# Reshaping a minibinder against bacterial signal peptidase I

This site asks a binder to satisfy several kinds of chemistry at once. It combines greasy helical surface, strands with exposed backbone, and polar loops, with both positive and negative charges scattered among them. The target is bacterial signal peptidase I, which cuts signal peptides from exported proteins.

Target sequence: MAESLNHKSEKPSPPPVPQENPWLEAVKTIVTAGILAFGIRTFVAEARYIPSSSMEPTLQINDRLIIEKVSYHFHKPERGDIVVFSPTAALKAQNFHDAFIKRVIGLPGDKVEVKNGLVYVNGKVLAENYIAEEPNYAFGPVTVPPDQYLVLGDNRNNSYDSHAWGFVPRENLIGRAVVRFWPFNRLGGLDNPDAATNRN

The starting design was an 88-residue minibinder with two helices and an acidic tail.

Starting sequence: KKEQKLIFIFEFLIFAFIGAIITLIFDSLLDKLEEEEEELEREGGSEEERREVRRKKRIVKKDKRLHFIIYGVLFDLFSPDDLDDDDR

Folding the sequences together gives this model.
Amino acid sequence: MAESLNHKSEKPSPPPVPQENPWLEAVKTIVTAGILAFGIRTFVAEARYIPSSSMEPTLQINDRLIIEKVSYHFHKPERGDIVVFSPTAALKAQNFHDAFIKRVIGLPGDKVEVKNGLVYVNGKVLAENYIAEEPNYAFGPVTVPPDQYLVLGDNRNNSYDSHAWGFVPRENLIGRAVVRFWPFNRLGGLDNPDAATNRN
Amino acid sequence: KKEQKLIFIFEFLIFAFIGAIITLIFDSLLDKLEEEEEELEREGGSEEERREVRRKKRIVKKDKRLHFIIYGVLFDLFSPDDLDDDDR
């Protein structure tokens, strides 16, 4: 009968191979990456590309941006922010289903008026260094309701924005545009805290 | 608009190609370490030598997994969605 219970193997036997299932490890990796990607896109940041001219000259068609979603969970939007928002009820009624990108001009409680090619916020001319042409329309005066925002495109005369369809509720705001990452020759930040500051 | 989609597809292919190259580099390192481990077992290498090779393998496997996760997350982050064309 065999007496060699595990005795004196002369030839090197393969050691017992630790069982790592390569498919299980690949699945774990894919699931982990998917969860992280979903979490980041949902709570932290996402990319968008620009399909229209409504934010020229600040944003050009086919620019790609990072939209930051974190700060609006902790503080309110500021005047001059470039925001992405889901369509309002008025916009949905017109068959708009995709998010919009515009600049915040009116904060809750602001009295906003566009006249004589200038934007007035609370009776003061808004210094606007990001537009190429003055608005050729009149709008307001209106007072921005609580928890709502008035937004305009930087391309004032070619933008479908609040002067046509009204205010954006806070709950529709998705995030703030912070950086253009493409095209590479126009790489740069979009965060300009002085862009929409009232000036005397 | 179709031109922008075509550019995204081309960029995806470049990202996939670079990712595959980096993965192959990790796999080559793992293959070398597996050969080294097998050689040590055949030739009776010291316990310390075998432990060191197993340690290196664990590190490379972990780094490969981290690379794959980071690369996938970055690809998703830079894959832009559409905004509404309010010129229509």
């Amino acid at each position: 009968m065999a007496e060699s219970l595990n005795h004196k193997s002369e030839k090197p036997s393969p050691p017992p191979v630790p069982q790592e299932n390569p498919w299980l490890e690949a699945v774990k990796t894919i699931v982990t990456a998917g969860i992280l990607a979903f979490g980041i896109r949902t709570f932290v940041a996402e990319a968008r590309y620009i399909p229209s001219s409504s934010m020229e000259p600040t944003l050009q068609i086919n620019d790609r941006l990072i939209i930051e979603k974190v700060s609006y969970h902790f503080h309110k939007p500021e005047r001059g922010d470039i925001v992405v928002f889901s369509p309002t009820a008025a916009l949905k009624a017109q068959n708009f289903h995709d998010a919009f990108i515009k600049r915040v001009i009116g904060l809750p409680g602001d009295k906003v008026e566009v006249k004589n090619g200038l934007v007035y916020v609370n009776g003061k001319v808004l210094a606007e260094n990001y537009i190429a042409e003055e608005p050729n329309y009149a709008f307001g005066p209106v007072t921005v309701p609580p928890d709502q925002y008035l937004v305009l495109g930087d391309n004032r005369n070619n933008s479908y924005d609040s002067h046509a369809w009204g205010f954006v509720p806070r709950e529709n705001l998705i995030g703030r545009a912070v950086v253009r990452f493409w095209p590479f020759n126009r790489l740069g930040g979009l965060d300009n805290p002085d862009a929409a500051t009232n000036r005397n | 608009k179709k031109e922008q989609k075509l550019i995204f597809i081309f960029e995806f292919l470049i990202f996939a190609f670079i990712g595959a190259i980096i993965t192959l580099i990790f796999d080559s390192l793992l293959d070398k370490l597996e050969e080294e481990e097998e050689e040590l077992e055949r030739e009776g290498g010291s316990e310390e030598e075998r432990r060191e090779v197993r340690r290196k393998k664990r590190i490379v496997k972990k780094d490969k997994r981290l690379h794959f996760i980071i690369y996938g997350v970055l690809f998703d982050l830079f894959s832009p969605d559409d905004l509404d064309d309010d010129d229509r």

Nothing here was measured: the structures were computed, and every verdict on binding was inferred from them.

A script chose the replacements, and each trial was built on and compared with the best design so far, called the template. Replaced residues always belong to the binder, and the partners they touched belong to the target.

## Trial 1: S79L and L83Y

Both replacements fell in the tail. Ser79 had hydrogen-bonded through its backbone to the target's Arg41, while Leu83 nestled among Arg48, Pro51, Val84, Ala99 and Ile101.

The result was a predicted loss, and the variant could not be placed reliably. Tyrosine may have been too large and polar for leucine's mostly nonpolar pocket, though S79L could also have contributed.

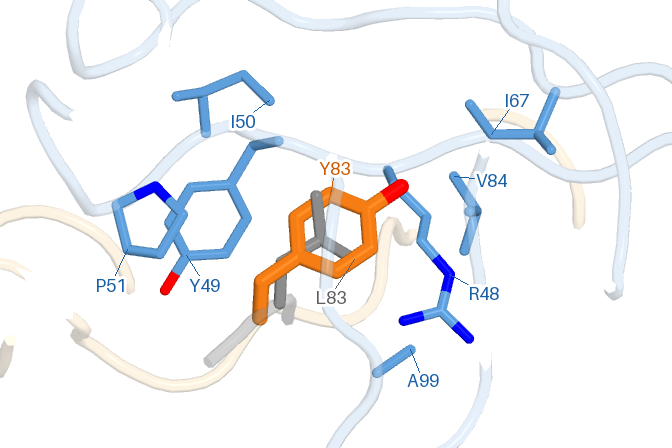
L83Y near the target's Arg48, Pro51, Val84 and Ala99, with the old side chain gray, the new one orange and target residues blue. In every panel, a dashed line is a polar contact in that particular model; some don't hold up in repeat predictions, and the text doesn't count them.

## Trial 2: R65Y and D86K

Arg65, in the second helix, had formed a salt bridge with the target's Glu25 and touched Thr29. In the tail, Asp86 paired with Lys102, hydrogen-bonded to Ser52, Ser54 and the backbone of Tyr160, and lay against Phe100.

A predicted loss followed, with no dependable binding pose. Each replacement removed a complementary charge, and the new lysine would probably have been repelled by the target's Lys102.

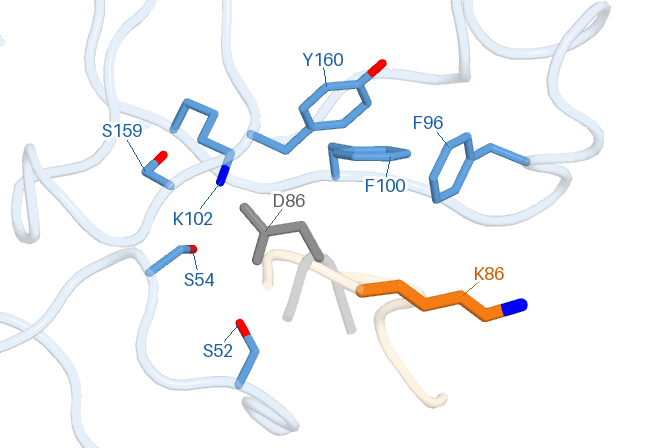
D86K beside the target's Ser52, Ser54, Lys102 and Tyr160.

## Trial 3: I69V and L83Y

Ile69, in the second helix, had rested on the target's Thr29, Thr32 and Ala33. Leu83 occupied the pocket lined by Val84 and Ile101.

This pair brought a predicted loss and left the binder's position uncertain. The recurrence of L83Y strengthened the suspicion that tyrosine did not fit, although it was never tested alone.

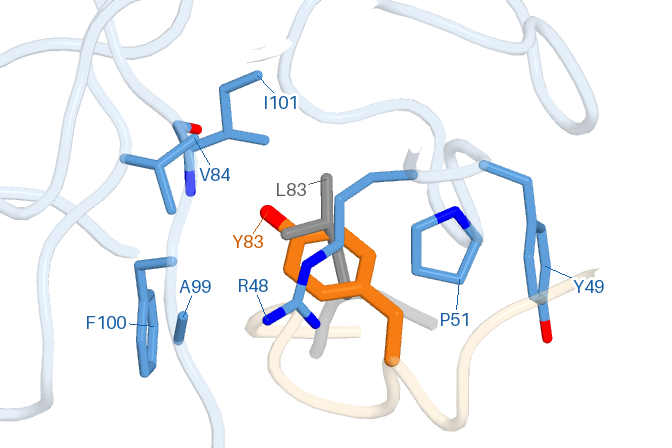
L83Y among the target's Pro51, Val84, Ala99 and Ile101.

## Trial 4: Q4M, D76A and D86S

Gln4, in the first helix, had touched the target's Tyr49 and Asn62. Asp76, in the second, lay against Ala37 and paired with Arg41, while Asp86 paired with Lys102.

The variant showed a predicted loss, and no trustworthy complex emerged. Neither alanine nor serine can form a salt bridge, so removing the acids offered a plausible explanation.

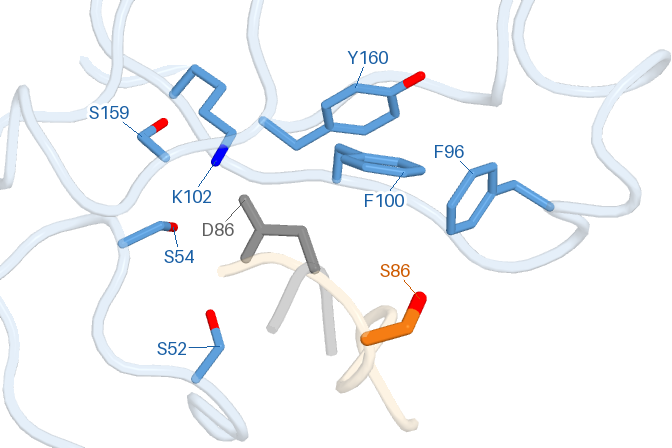
D86S near the target's Ser52, Ser54 and Lys102.

## Trial 5: R51Y, R58L and D84E

Arg51 and Arg58, in the second helix, had no lasting target partners. Asp84, in the tail, touched the target's Phe96 and Phe100, made a backbone hydrogen bond with Ala99, and sat near the like-charged Asp98.

Together they produced a large predicted gain, and the variant became the template. Tyr51 now lay against the target's Pro14, Pro15 and Val17, and Leu58 against Val17, Pro18 and Glu20. Glu84 kept the old contacts and added a hydrogen bond to the backbone of Asp98. The salt bridge with the target's Glu20 passed from the binder's Lys61 to its Arg65.

Aromatic and aliphatic side chains suit proline and valine, so engaging this N-terminal stretch probably helped, but no replacement could be credited alone.

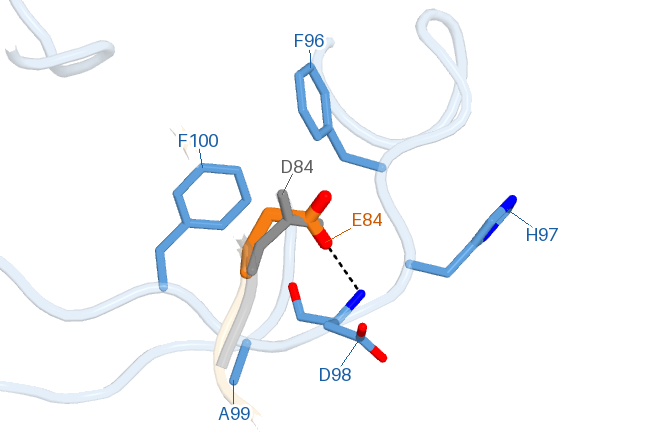
D84E alongside the target's Phe96, Asp98, Ala99 and Phe100.

## Trial 6: Q4D, I69T and E84D

Gln4 had touched the target's Tyr49, Ile69 had covered Thr29, Thr32 and Ala33, and Glu84 had reached the backbone of Asp98.

The combination gave a predicted loss. Asp4 traded Tyr49 for a hydrogen bond to Asn62, Thr69 retained only Ala33, and Asp84 lacked the bond to Asp98. The binder's Phe68 also left the target's Thr29. Thinner nonpolar coverage of the target helix was one likely cost.

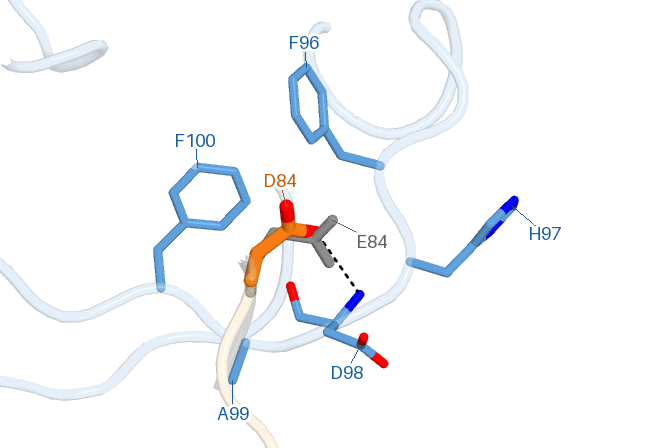
E84D beside the target's Phe96, Asp98 and Phe100.

## Trial 7: D81E and D87N

In the tail, Asp81 had formed a salt bridge with the target's Arg41 and backbone hydrogen bonds with Ala47 and Tyr49. Asp87 touched Ser52 and hydrogen-bonded to Ser53 and Asn158.

These conservative replacements led to a predicted loss. Glu81 added a salt bridge with Arg48 but approached the negative Glu46, and Asn87 kept only a hydrogen bond to Ser53. Repulsion and weaker polar contact may have outweighed the added bridge.

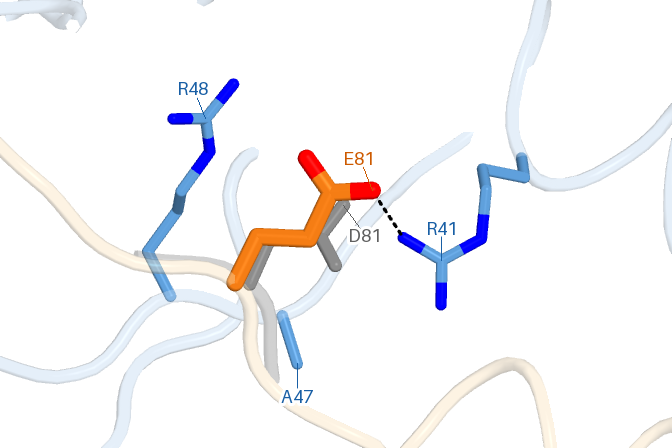
D81E with the target's Arg41, Ala47 and Arg48.

## Trial 8: F8L, R65N and D82A

Phe8, in the first helix, had leaned on the target's Tyr49 and Arg64. Arg65 paired with Glu20 and Glu25, and Asp82, in the tail, hydrogen-bonded to Tyr49.

The predicted loss was large. Leu8 kept the same neighbours, but Asn65 exchanged the salt bridges for a hydrogen bond to Thr29, and Ala82 lost the bond to Tyr49. The binder's Tyr51 and Leu58 also slipped off the target's Val17, suggesting that the N-terminal stretch had loosened despite new contacts elsewhere.

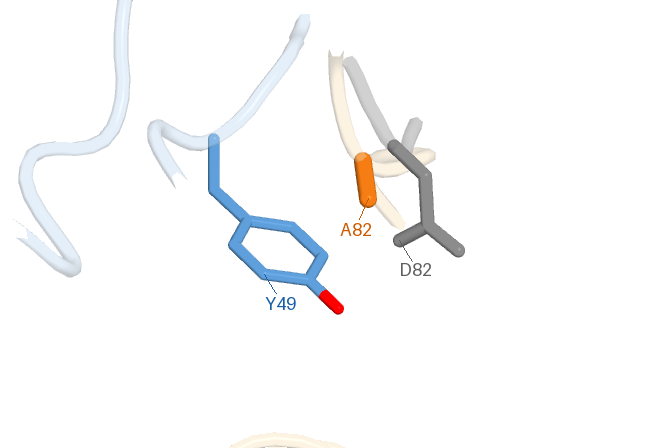
D82A next to the target's Tyr49.

## Trial 9: R65L, P80D and D85Y

Arg65 had bridged the target's Glu20 and Glu25. In the tail, Pro80 sat against Ala47, Arg48, Tyr49 and Arg64, and Asp85 touched Pro51.

A large predicted loss resulted, without a credible pose. Leucine could not pair with the glutamates, and removing proline's ring may have freed the tail where it joined the target strand.

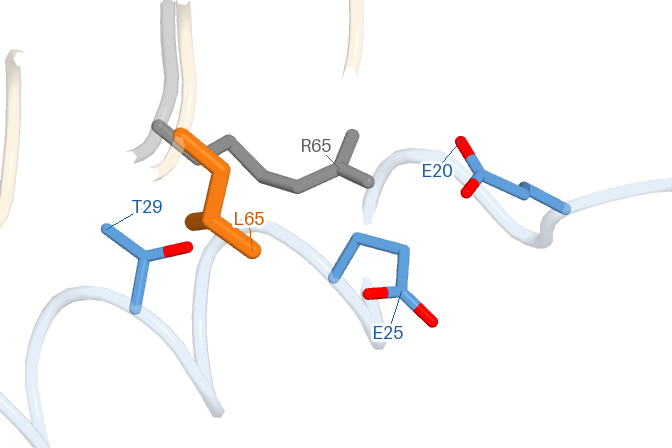
R65L, laid onto the template's pose, near the target's Glu20, Glu25 and Thr29.

## Trial 10: E47I and L77I

Both positions lay in the second helix. Glu47 had only grazed the target's Ser13 and Pro14, and Leu77 had rested on Ala45.

The pair caused a large predicted loss. Ile47 touched Pro12 and Pro14, while Ile77 moved from Ala45 to Ile40. Isoleucine branches closer to the backbone than leucine and may have disturbed the helix end, but the contacts did not explain so steep a drop.

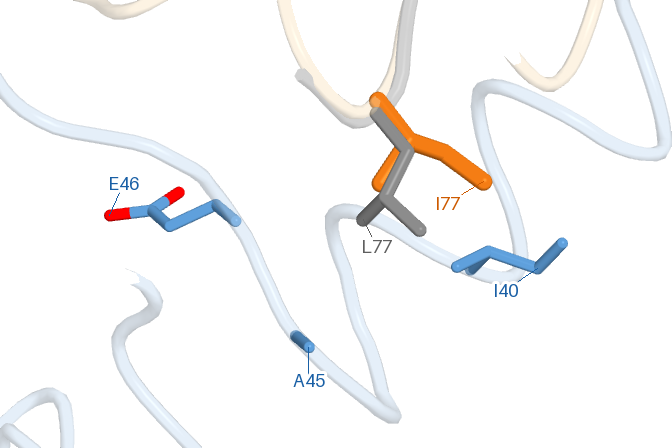
L77I near the target's Ile40, Ala45 and Glu46.

## Trial 11: F78E and R88Y

Phe78, ending the second helix, had lain against the target's Ile66 and Phe181. The terminal Arg88 merely brushed Asn158.

Here the predicted loss was large, and the binder found no reliable placement. F78E was the likelier cause, since it would press a charge against nonpolar side chains.

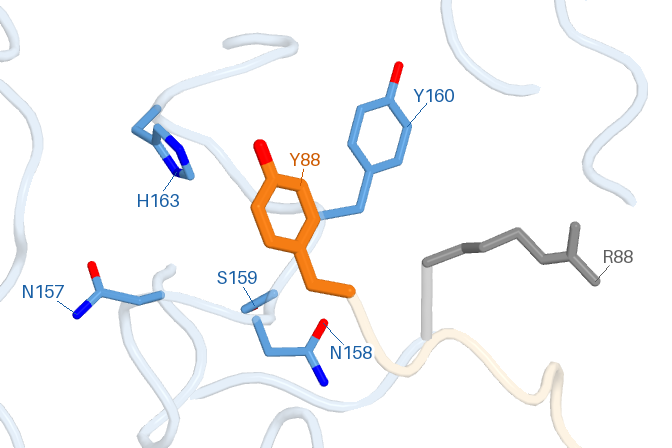
R88Y, laid onto the template's pose, near the target's Asn158, Ser159 and Tyr160.

## Trial 12: K62N, S79V and E84M

Lys62, in the second helix, had made glancing contact with the target's Glu20. Ser79 bonded through its backbone to Arg41, and Glu84 to the backbone of Asp98.

The outcome was a large predicted loss. Neither Asn62 nor Val79 held a partner, and the binder's Pro80 left the target's Arg64. Met84 kept its aromatic neighbours and escaped the charge repulsion, but lost the bond to Asp98. Branched valine may have distorted the turn into the tail.

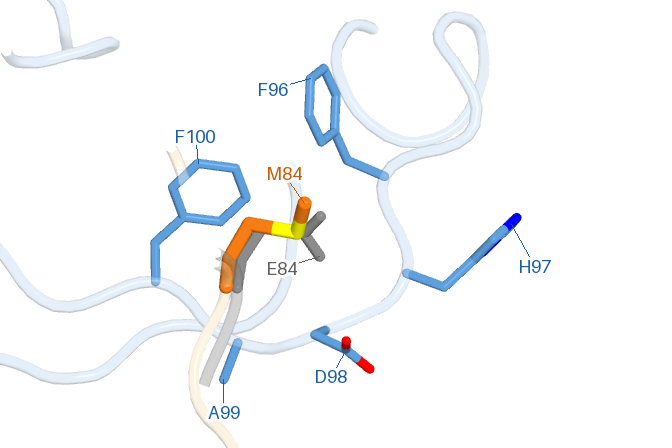
E84M beside the target's Phe96, Asp98 and Phe100.

## Trial 13: E11W, D86L and D87T

Glu11, in the first helix, had formed a salt bridge with the target's Arg64. Asp86 and Asp87 made the tail's polar links to Ser52, Ser53, Ser54, Lys102 and Asn158.

This trial ended in a large predicted loss. Trp11 only skimmed Trp182, Leu86 rested on Phe96 and Tyr160, and Thr87 touched Ser54 and Asn158 without hydrogen-bonding. New hydrogen bonds elsewhere apparently could not offset the missing salt bridges and serine contacts.

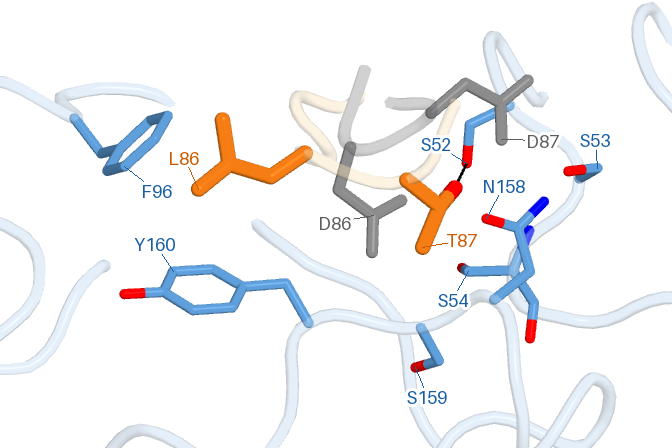
D86L and D87T among the target's Ser52, Ser53, Ser54, Asn158 and Tyr160.

## Trial 14: E84S and D87N

Glu84 had touched the target's Phe96, Asp98 and Phe100, and Asp87 had hydrogen-bonded to Ser53 and Asn158.

Predicted binding was essentially unchanged, and the template stayed. Ser84 kept the backbone bond with Ala99 and removed a negative charge near Asp98, while Asn87 had no persistent contact. Neither acid seemed essential, although opposing effects could have cancelled. This also pointed toward D81E as the liability in trial 7.

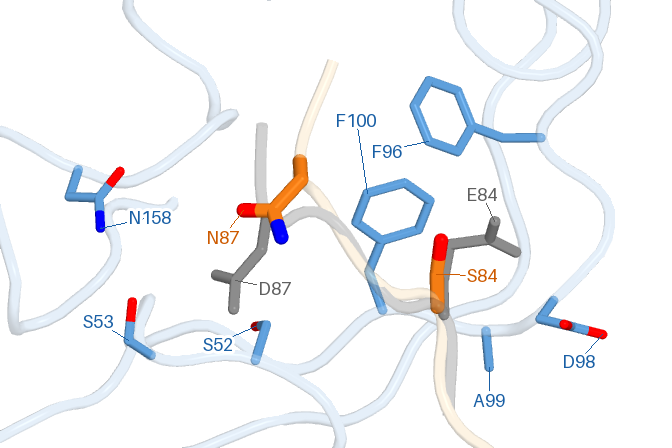
E84S and D87N near the target's Ser53, Asp98, Phe100 and Asn158.

## Trial 15: E49S and D81T

Glu49, in the second helix, had no regular partner. Asp81 paired with the target's Arg41 and ran alongside Ala47 and Tyr49.

There was no clear predicted gain or loss, so the template was retained. Ser49 remained unengaged. Thr81 gave up the salt bridge, hydrogen-bonded to Arg48 and preserved the backbone pairing, suggesting that negative charge was dispensable here.

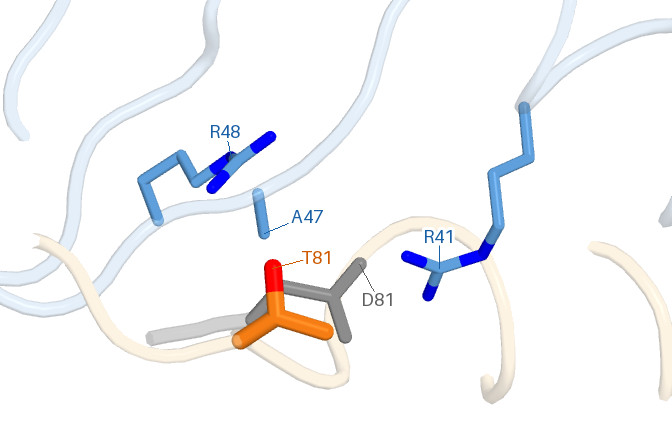
D81T with the target's Arg41, Ala47 and Arg48.

## Trial 16: E11L and F78R

Glu11 had paired with the target's Arg64, and Phe78 had covered Ile66 and Phe181.

The replacements incurred a large predicted loss, with no convincing pose. Charges of both signs had now fared poorly at position 78, consistent with a need for nonpolar contact, though the broken salt bridge may also have mattered.

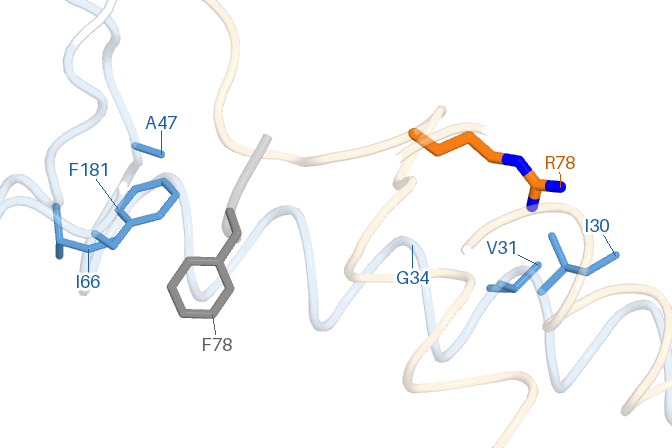
F78R, laid onto the template's pose, near the target's Ile30, Ile66 and Phe181.

## Trial 17: E49M and L58N

Glu49 had been free of steady contacts, whereas Leu58 lay on the target's Val17, Pro18 and Glu20.

The variant registered a predicted loss. Neither new residue engaged the target, and the binder's Arg54 and Arg65 left Val17 and Thr29, respectively. Because position 49 had already tolerated serine, losing leucine's nonpolar surface was the likelier cause.

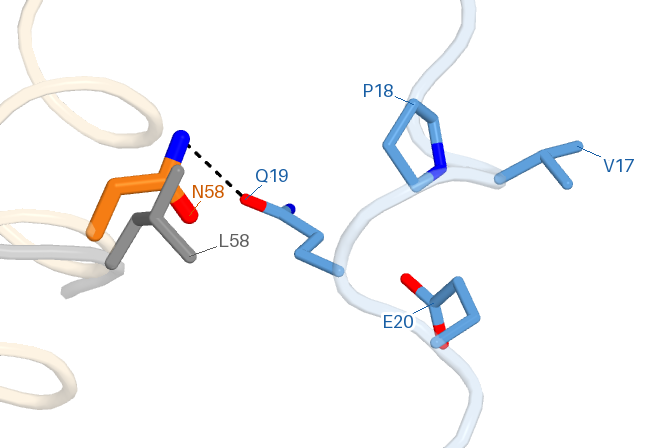
L58N beside the target's Val17, Pro18 and Glu20.

## Trial 18: Q4M and G72V

Gln4 had touched the target's Tyr49, while Gly72, in the second helix, had no consistent contact.

The pair yielded a predicted gain and became the template. Met4 lay against both Tyr49 and Asn62, and Val72 reached Ala33. Valine probably filled space that glycine left empty between the helices, though the contributions were not separated. Q4M's presence here suggested that the aspartate replacements had driven the loss in trial 4.

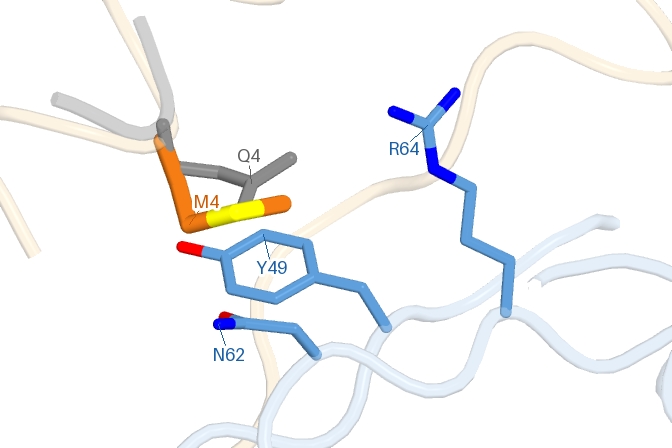
Q4M near the target's Tyr49, Asn62 and Arg64.

## The resulting design

The best design came from trial 18 and carried Q4M, R51Y, R58L, G72V and D84E. It showed a large predicted gain over the start, with a confidently modelled interface.

Final sequence: KKEMKLIFIFEFLIFAFIGAIITLIFDSLLDKLEEEEEELEREGGSEEERYEVRRKKLIVKKDKRLHFIIYVVLFDLFSPDDLEDDDR

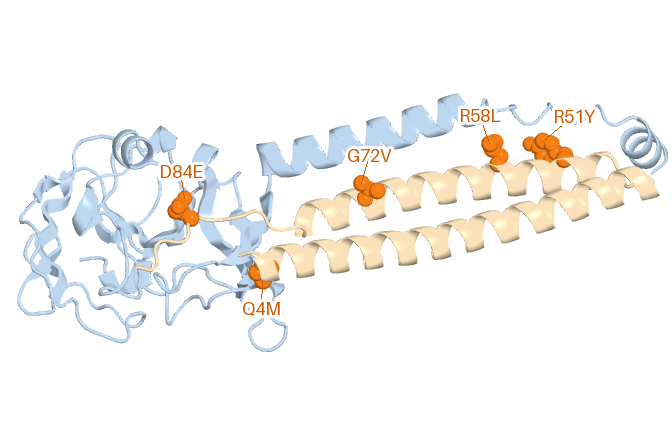
The final complex, with the target pale blue, the binder pale orange and side chains that differ from the start as orange spheres.

## What this target wants from a binder

The predictions favored nonpolar coverage along the binder's second helix: Tyr51 and Leu58 on the target's proline-rich stretch, Ile69 and Val72 on the helix around Ala33, Leu77 on Ala45, and Phe78 on Ile66 and Phe181. The binder's Met4 and Phe8 covered the target's Tyr49.

They also favored matched charges, with the binder's Glu11, Arg65, Asp76 and Asp86 facing the target's Arg64, Glu20 and Glu25, Arg41, and Lys102, respectively. In the tail, the preferred arrangement kept Ser79 and Pro80 at the turn, leucine in the pocket at 83, and backbone pairing at 81 and 84. Positions 81, 84 and 87 accepted some neutral polar side chains.

The predictions argued against charge at binder position 78, tyrosine at 83, bulkier nonpolar residues at 79, and removing the charges at 11, 65 or 86. Since every trial combined replacements, these preferences remained inferences about individual positions.